Client: What is the starting design, and how does it sit on its target?

Consultant: It is a nanobody against a DUF3221 domain-containing protein from Eubacteriales.

Target: MKKLLMLISIISLFTVGCTSNNSNEKGKIDIRGKVTSINIDGDNSTILVEGKLEDDTNYDEAYITITKDTKIQKYDMDDSFNSSELELGFIVEVIFEGPVKETSPAQGTAKVLKIISE

Starting nanobody: DVQLVESGGGLVHPGGSLRLSCAASGRTSRLFQMGWFRQAPGKDREFVAAISLIDDSTYYADSVQGRFTISRDNDKNSVYLQMNSLKPEDTAVYYCAASTLLRLSSDPSDYKYWGRGTQVTVSS

Backbone model:
């Protein structure tokens, strides 16, 4: 009786503390890394981005679909850019839109892609 | 280039509320986050709250979480800080800031553009 009650109390303490913090999220970038592959298929492009998992990123490797609706920003420039300006070796930051397929590499659609280094 | 203009500051009693506004103008298409910092006399500028202009994700300093709410208009480059349950320690100049970084940040060095500030005084 006494040993069972202590086990239940310990398990309850570990499970209760982790579920209710939904209003204070530190900003996340889905992936930061190098463009290592570019494939153009009709109206869309697919790129492979490879990098390190960092404190502010969700993925270290992803196939990323770029659509006509993707915002592409080069550095801090105020001009519009399109996928034809992407090159192998660029370092990019990406925020996905919609569901991400949790494969290895991950698969997502870019909402915003920012070129941060060439 | 980018201008940020704060409004809504003033004097309130402890427990009161204020709503700050910040309007961004100029070359705003490169802004990906906006936030609020504050500076009390004799203290360093401290982070209050930030919001992503991409997906509306938010981040708050521990000292204001649950009392302050950051929000924005999707059709405008304006952000708001609803400040409830105000305390004397919230007395400061509040600065609007904007960043070209995709990540939300609490580090003032990550913010490229700053407003002139608006005074908030919480006093009995």
């Amino acid at each position: 009786m006494k040993k069972l009650l202590m086990l239940i109390s310990i398990i309850s303490l570990f499970t209760v503390g982790c579920t209710s913090n939904n209003s204070n999220e530190k900003g996340k970038i889905d992936i930061r890394g190098k463009v290592t592959s570019i494939n153009i298929d009709g109206d869309n492009s697919t790129i492979l981005v490879e990098g390190k998992l960092e404190d502010d990123t969700n993925y270290d490797e992803a196939y990323i679909t770029i659509t006509k609706d993707t915002k592409i920003q080069k550095y801090d420039m105020d001009d519009s850019f399109n996928s034809s300006e992407l090159e192998l070796g660029f370092i990019v930051e990406v925020i996905f839109e919609g569901p991400v397929k949790e494969t290895s590499p991950a698969q997502g659609t870019a909402k915003v892609l920012k070129i941060i280094s060439e | 280039d980018v201008q940020l203009v704060e409004s809504g500051g003033g004097l309130v009693h402890p427990g009161g509320s204020l709503r700050l506004s910040c309007a961004a103008s100029g070359r705003t298409s490169r802004l990906f986050q906006m936030g609020w910092f504050r500076q009390a006399p004799g203290k360093d500028r401290e982070f209050v709250a930030a919001i992503s202009l991409i997906d509306d994700s938010t981040y708050y300093a521990d000292s204001v979480q649950g009392r302050f709410t950051i929000s924005r208009d999707n059709d405008k480059n304006s952000v708001y800080l609803q400040m409830n349950s105000l305390k004397p320690e919230d007395t400061a100049v509040y600065y609007c800031a904007a960043s070209t970084l995709l990540r939300l940040s609490s580090d003032p060095s990550d913010y490229k553009y700053w407003g002139r500030g608006t005074q908030v005084t919480v006093s009995s």

Every structure and binding effect described here is a computed prediction, not a measurement. Numbering runs sequentially along each chain, without an antibody scheme.

The binder's Phe32, Ile54 and Leu102, one from each CDR, gather around target Val112 on a surface of strands. CDR1 and the binder's Thr100 and Lys112 meet the acidic target loop carrying Asp76 and Asp78. Binder Tyr59 lies along target Asn24 to Lys26, and binder Arg103 forms a salt bridge with target Asp56.

Client: The first round is S105G, in CDR3, where the serine has no steady target contact. What happens?

Consultant: It ranks higher and becomes the parent sequence, the best so far, on which the next replacement is made. Glycine makes no steady contact either, but binder Arg103 no longer sits close to the like-charged target Arg32. A more flexible backbone may let the loop settle differently.

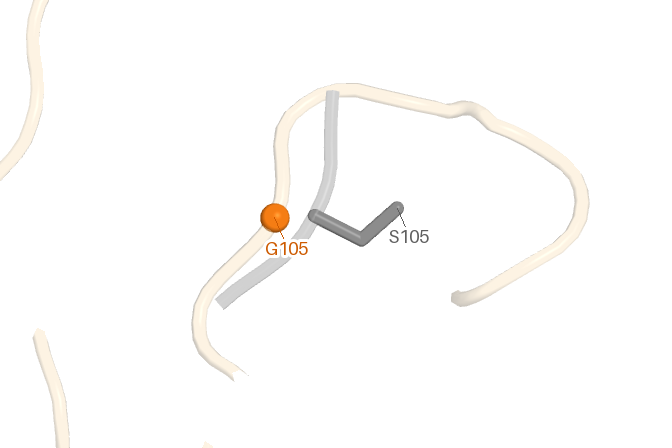
S105G, with no target residue near enough to draw; close-ups show old side chains in gray, new ones in orange and target residues in blue. Here and below, any dashes link polar atoms that lie close in one sampled model; only those that persist from model to model count as bonds in the text.

Client: What about D55E? This CDR2 aspartate only grazes target Lys111.

Consultant: It scores far below the parent sequence, with no reliable placement on the target. The charge is unchanged, so length or loop shape may matter, but so light a contact doesn't explain the drop.

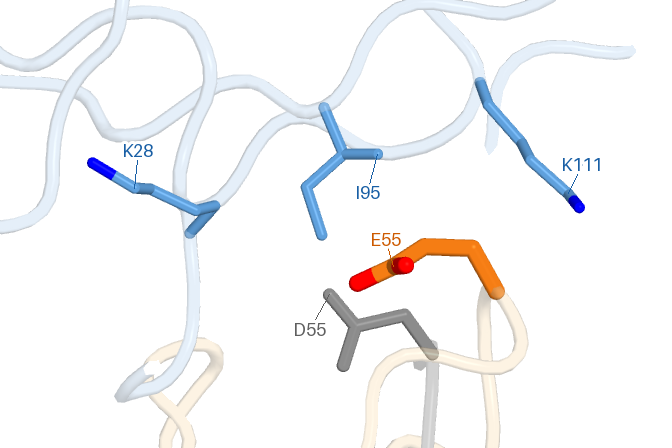
D55E with target Lys28, Ile95 and Lys111.

Client: F32L replaces the CDR1 ring resting on target Lys71, Gln73 and Val112. How does it fare?

Consultant: It is predicted to weaken binding greatly, and the complex becomes uncertain. Leucine is still hydrophobic, but probably cannot cover those side chains as a broad, flat ring does.

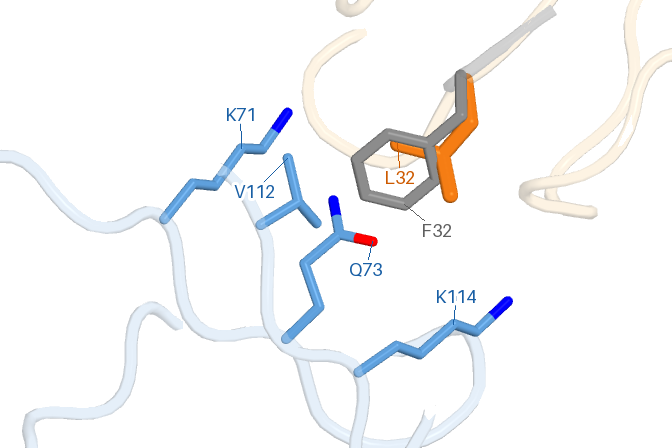
F32L with target Lys71, Gln73, Val112 and Lys114.

Client: And Y59N, at the CDR2 tyrosine lying against target Asn24, Glu25 and Lys26?

Consultant: That ranks far worse, without a dependable binding arrangement. A short amide probably offers this loop too little surface to rest on.

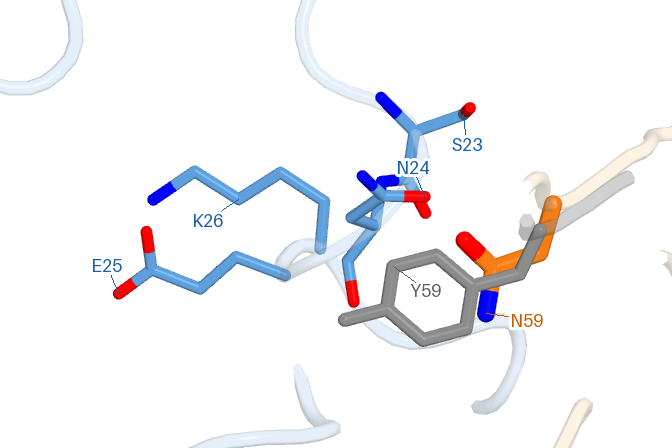
Y59N with target residues Ser23 to Lys26.

Client: Y59Q puts a longer amide in place of the same tyrosine. What is the result?

Consultant: It too ranks far lower, and no trustworthy complex emerges. Extra reach doesn't help, which suggests that the tyrosine supplies more than a polar tip, probably its aromatic face.

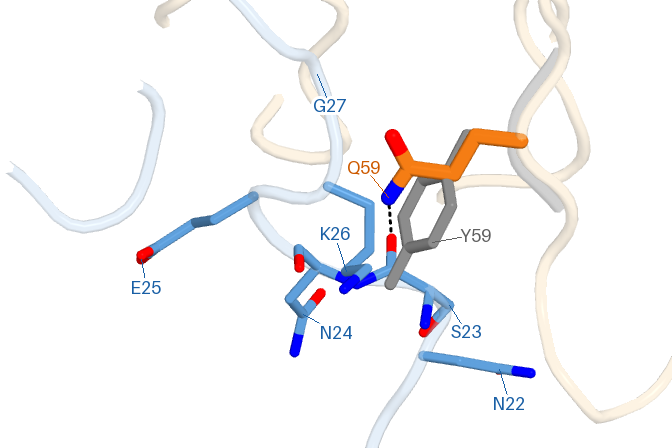
Y59Q with target residues Asn22 to Gly27.

Client: How about S106Y, where the CDR3 serine just brushes target Lys26?

Consultant: The variant scores far below the parent sequence and cannot be placed with confidence. A large ring may crowd the target loop or disturb CDR3 itself.

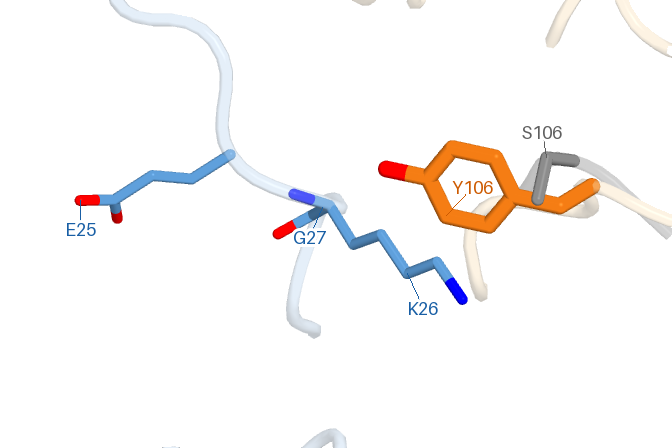
S106Y laid onto the parent sequence's pose, with target Glu25, Lys26 and Gly27.

Client: Next is R27M/F32N/L102F/R103K. What do those residues touch?

Consultant: Binder Arg27 rests on target Asp78, and binder Phe32 on the patch around target Gln73. Binder Leu102 nestles among target Ile29, Glu93, Ile95, Val112 and Lys114, while binder Arg103 meets target Ile29 and pairs with Asp56. The set ranks far worse, with no credible pose. Several contacts change at once, so no single replacement can be blamed.

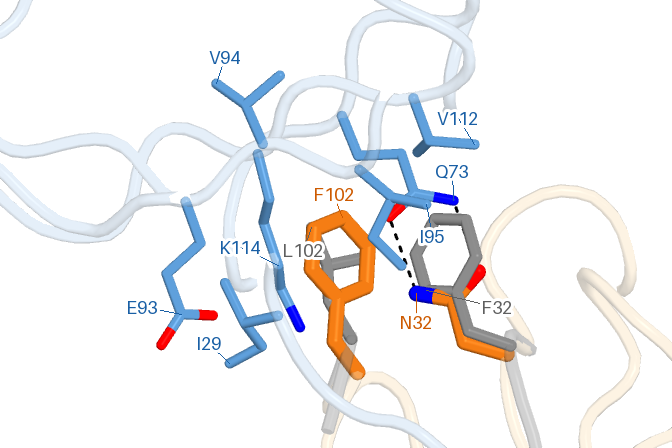
L102F and F32N with target residues including Ile29, Gln73, Ile95 and Val112.

Client: What of R30I/Q33A/I54V/S106T?

Consultant: In the parent sequence, Arg30 only skims target Gln73, Asp76 and Asp78, and Gln33 has no steady contact. Binder Ile54 sits against target Ile95, Lys111 and Val112, with a backbone hydrogen bond to Lys111. Binder Ser106 grazes target Lys26.

The combination is predicted to strengthen binding, and all four are carried forward. Binder Ile30 now rests on target Asp76, Val54 keeps the isoleucine's contacts, and Ala33 and Thr106 remain peripheral. Binder Arg27 gains a hydrogen bond to the backbone of target Asp76, while binder Leu104 loses a backbone bond with target Gly27. A closer fit to the acidic loop may help, but no replacement is isolated.

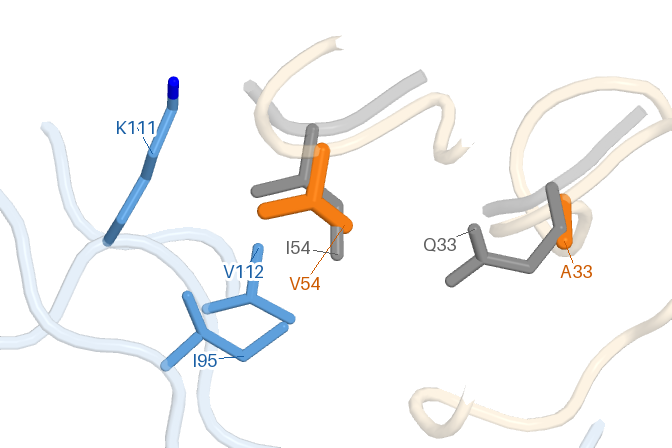
I54V and Q33A with target Ile95, Lys111 and Val112.

Client: L102Y changes the CDR3 leucine among target Ile29, Glu93, Ile95, Val112 and Lys114. How does that rank?

Consultant: Far lower than the new parent sequence, with the pose left in doubt. This largely hydrophobic hollow may be too tight for a rigid ring.

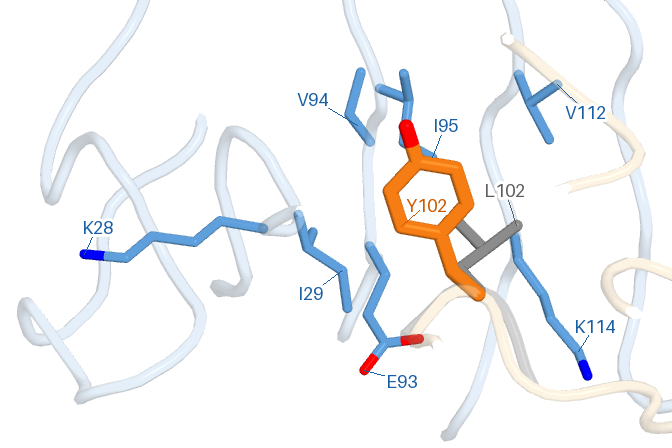
L102Y laid onto the parent sequence's pose, with target residues including Ile29, Glu93, Ile95 and Val112.

Client: And L102F alone, in that same hollow?

Consultant: It is also predicted to weaken binding sharply, and gives no reliable complex. Phenylalanine lacks the hydroxyl, so ring size or shape is the likelier problem in both variants.

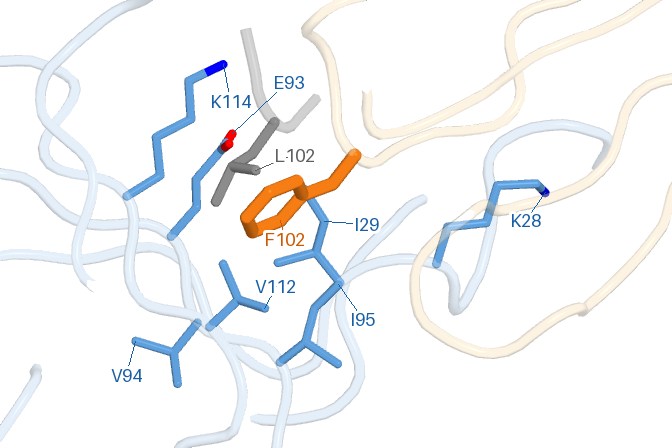
L102F with target residues including Ile29, Ile95, Val112 and Lys114.

Client: Then comes S57E/Y59M/L102F/L104R.

Consultant: Binder Ser57 and Leu104 lightly touch target Gly27 and Lys26 respectively. Binder Tyr59 lines that same loop, and Leu102 fills its hollow. This scores far below the parent sequence, with no convincing placement. L102F alone does as much, so we learn little about the other three.

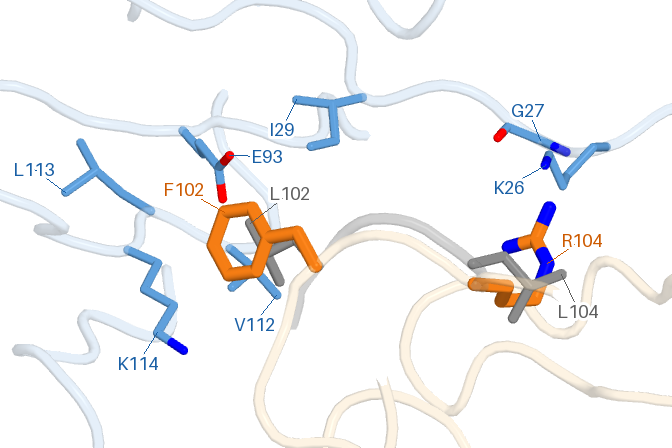
L102F and L104R laid onto the parent sequence's pose, with target residues including Lys26, Gly27, Ile29 and Val112.

Client: What does S29P/Y59L/T100D/L101V involve?

Consultant: Binder Ser29 hydrogen-bonds to target Asp78 and, through its backbone, to Lys71. Binder Tyr59 lies along target Asn24 to Lys26. Binder Thr100 bonds to target Asp76 and, through its backbone, to Lys114, which binder Leu101 grazes. The variant ranks far worse and has no dependable pose. Proline removes a hydroxyl and a backbone NH, and aspartate brings negative charge toward target Asp76. Either could hurt, as could losing the tyrosine.

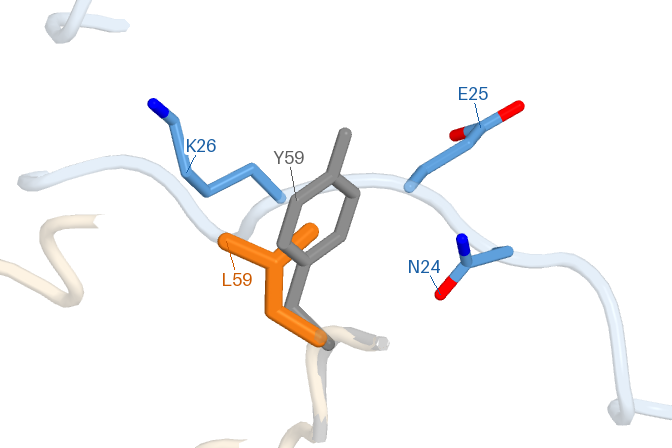
Y59L laid onto the parent sequence's pose, with target Asn24, Glu25 and Lys26.

Client: What about L101Y, at that CDR3 leucine on the fringe of target Lys114?

Consultant: It ranks lower. The tyrosine makes the same glancing contact, so its bulk adds no evident packing, but the contacts don't explain the decline.

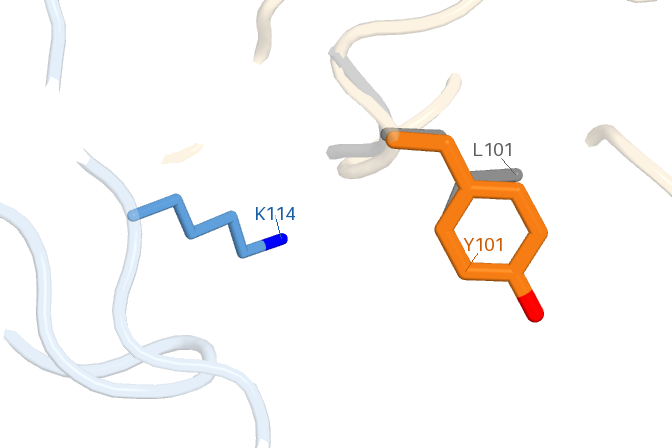
L101Y with target Lys114.

Client: V54L alters the CDR2 valine against target Ile95, Lys111 and Val112. What is predicted?

Consultant: A large weakening of binding. Leucine keeps the backbone bond to target Lys111 and the contact with Val112, but no longer packs against Ile95 or Lys111. Valine and isoleucine both branch right beside the backbone, and that shape probably suits this surface.

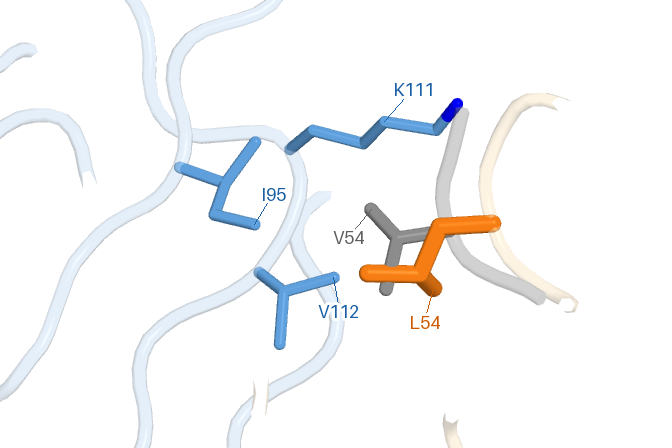
V54L with target Ile95, Lys111 and Val112.

Client: And F32P/Y59E/T100I/L104F?

Consultant: Binder Phe32 here covers target Lys71, Gln73, Val112 and Lys114, and binder Thr100 bonds to target Asp76 and Lys114. Binder Tyr59 lines the target loop at Lys26, which binder Leu104 brushes. The set scores far below the parent sequence, and its placement is unreliable. Losing two rings and the threonine hydroxyl could account for that, though their shares are unknown.

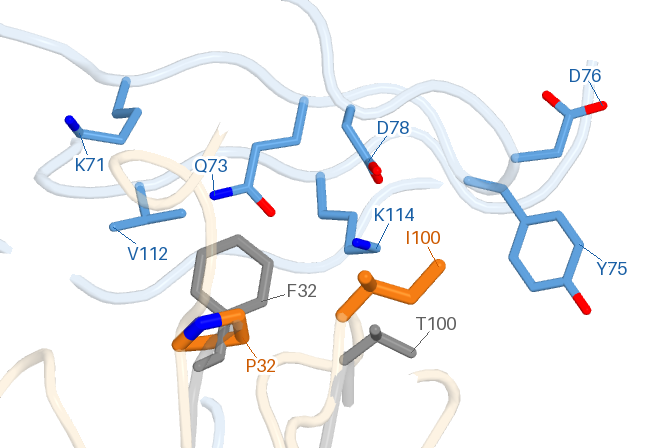
T100I and F32P with target residues including Lys71, Gln73, Asp76 and Val112.

Client: L104V changes just that CDR3 leucine, with its light touch on target Lys26. How does it do?

Consultant: It ranks better and becomes the parent sequence. Binder Val104 forms a backbone-to-backbone hydrogen bond with target Gly27. Binder Tyr59 and Arg103 now rest on that glycine too, and Arg103 also packs against target Asp56, while binder Tyr59 and Tyr60 lose their contacts with target Asn24. The smaller side chain may let the two backbones approach more closely.

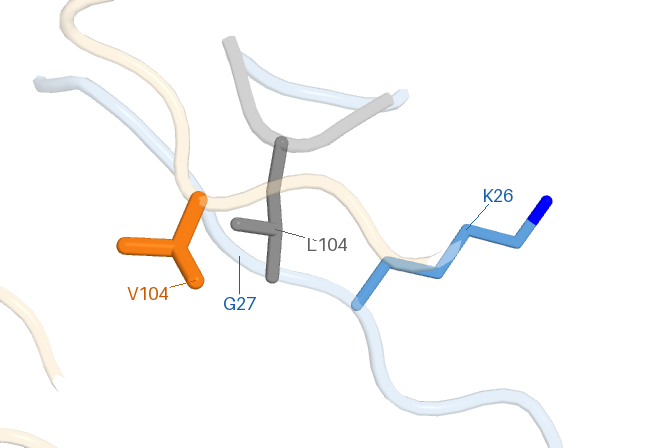
L104V with target Lys26 and Gly27.

Client: What about R103T? The binder's arginine touches target Gly27 and forms a salt bridge with Asp56, though it is again near target Arg32.

Consultant: It scores below the parent sequence. Threonine touches target Lys26 and Asp56 and hydrogen-bonds to the latter, but cannot form a salt bridge. The charge pair seems worth more than relief from the nearby positive charge.

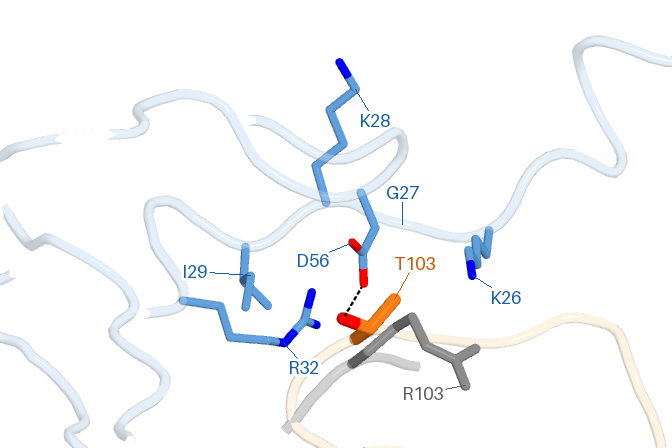
R103T with target residues including Lys26, Gly27, Arg32 and Asp56.

Client: And R27K/I30L/T100D/K112R?

Consultant: All four binder residues meet target Asp76: Arg27 bonds to its backbone, Ile30 rests on it, Thr100 hydrogen-bonds to it and Lys112 forms a salt bridge. The first two also touch target Asp78.

The combination ranks far lower. Binder Arg112 keeps the salt bridge and Leu30 adds contact with target Met77, but binder Lys27 loses the bond to the target backbone. Binder Asp100 still bonds to target Lys114 through its backbone, yet trades the hydrogen bond with Asp76 for a like-charge encounter. Repulsion is a plausible cause, though it isn't isolated.

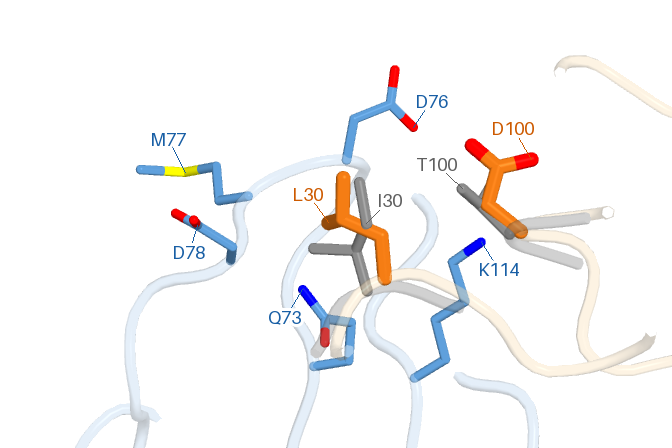
I30L and T100D with target Gln73, Asp76, Met77, Asp78 and Lys114.

Client: Which design is best overall?

Consultant: The one carrying R30I/Q33A/I54V/L104V/S105G/S106T. It ranks far higher than the start, with a confidently predicted interface.

Final nanobody: DVQLVESGGGLVHPGGSLRLSCAASGRTSILFAMGWFRQAPGKDREFVAAISLVDDSTYYADSVQGRFTISRDNDKNSVYLQMNSLKPEDTAVYYCAASTLLRVGTDPSDYKYWGRGTQVTVSS

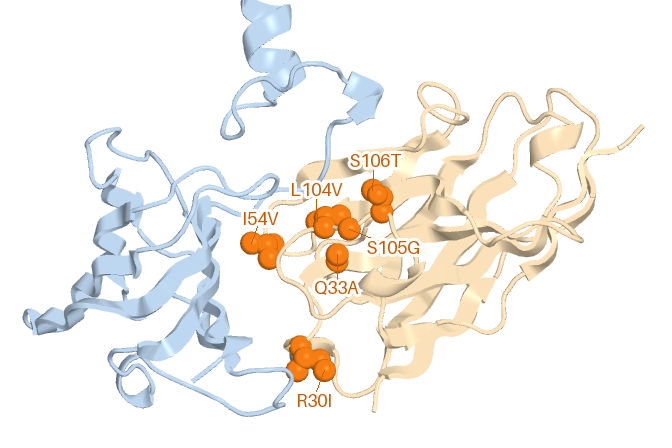
The whole final complex, with the target pale blue, the binder pale orange and side chains that differ from the start as orange spheres.

Client: So what does this target want from a binder?

Consultant: The predictions favor three closely fitted hydrophobic side chains around target Val112: a phenylalanine ring at binder position 32, valine or isoleucine at 54, and leucine at 102. Tyrosine is preferred at binder position 59, beside the target loop at Gly27, whose backbone pairs with binder Val104. Glycine is favored at 105, next to it.

The target's acidic residues are met by hydrogen-bond donors and positive charges: binder Arg27, Ser29, Thr100 and Lys112 at target Asp76 and Asp78, and binder Arg103 at target Asp56. Of these, only Arg103 is tested alone.

In the binder, the predictions argue against aromatic rings at 101, 102 and 106, leucine at 32 or 54, amides at 59, glutamate at 55 and, less certainly, negative charge at 100, facing target Asp76.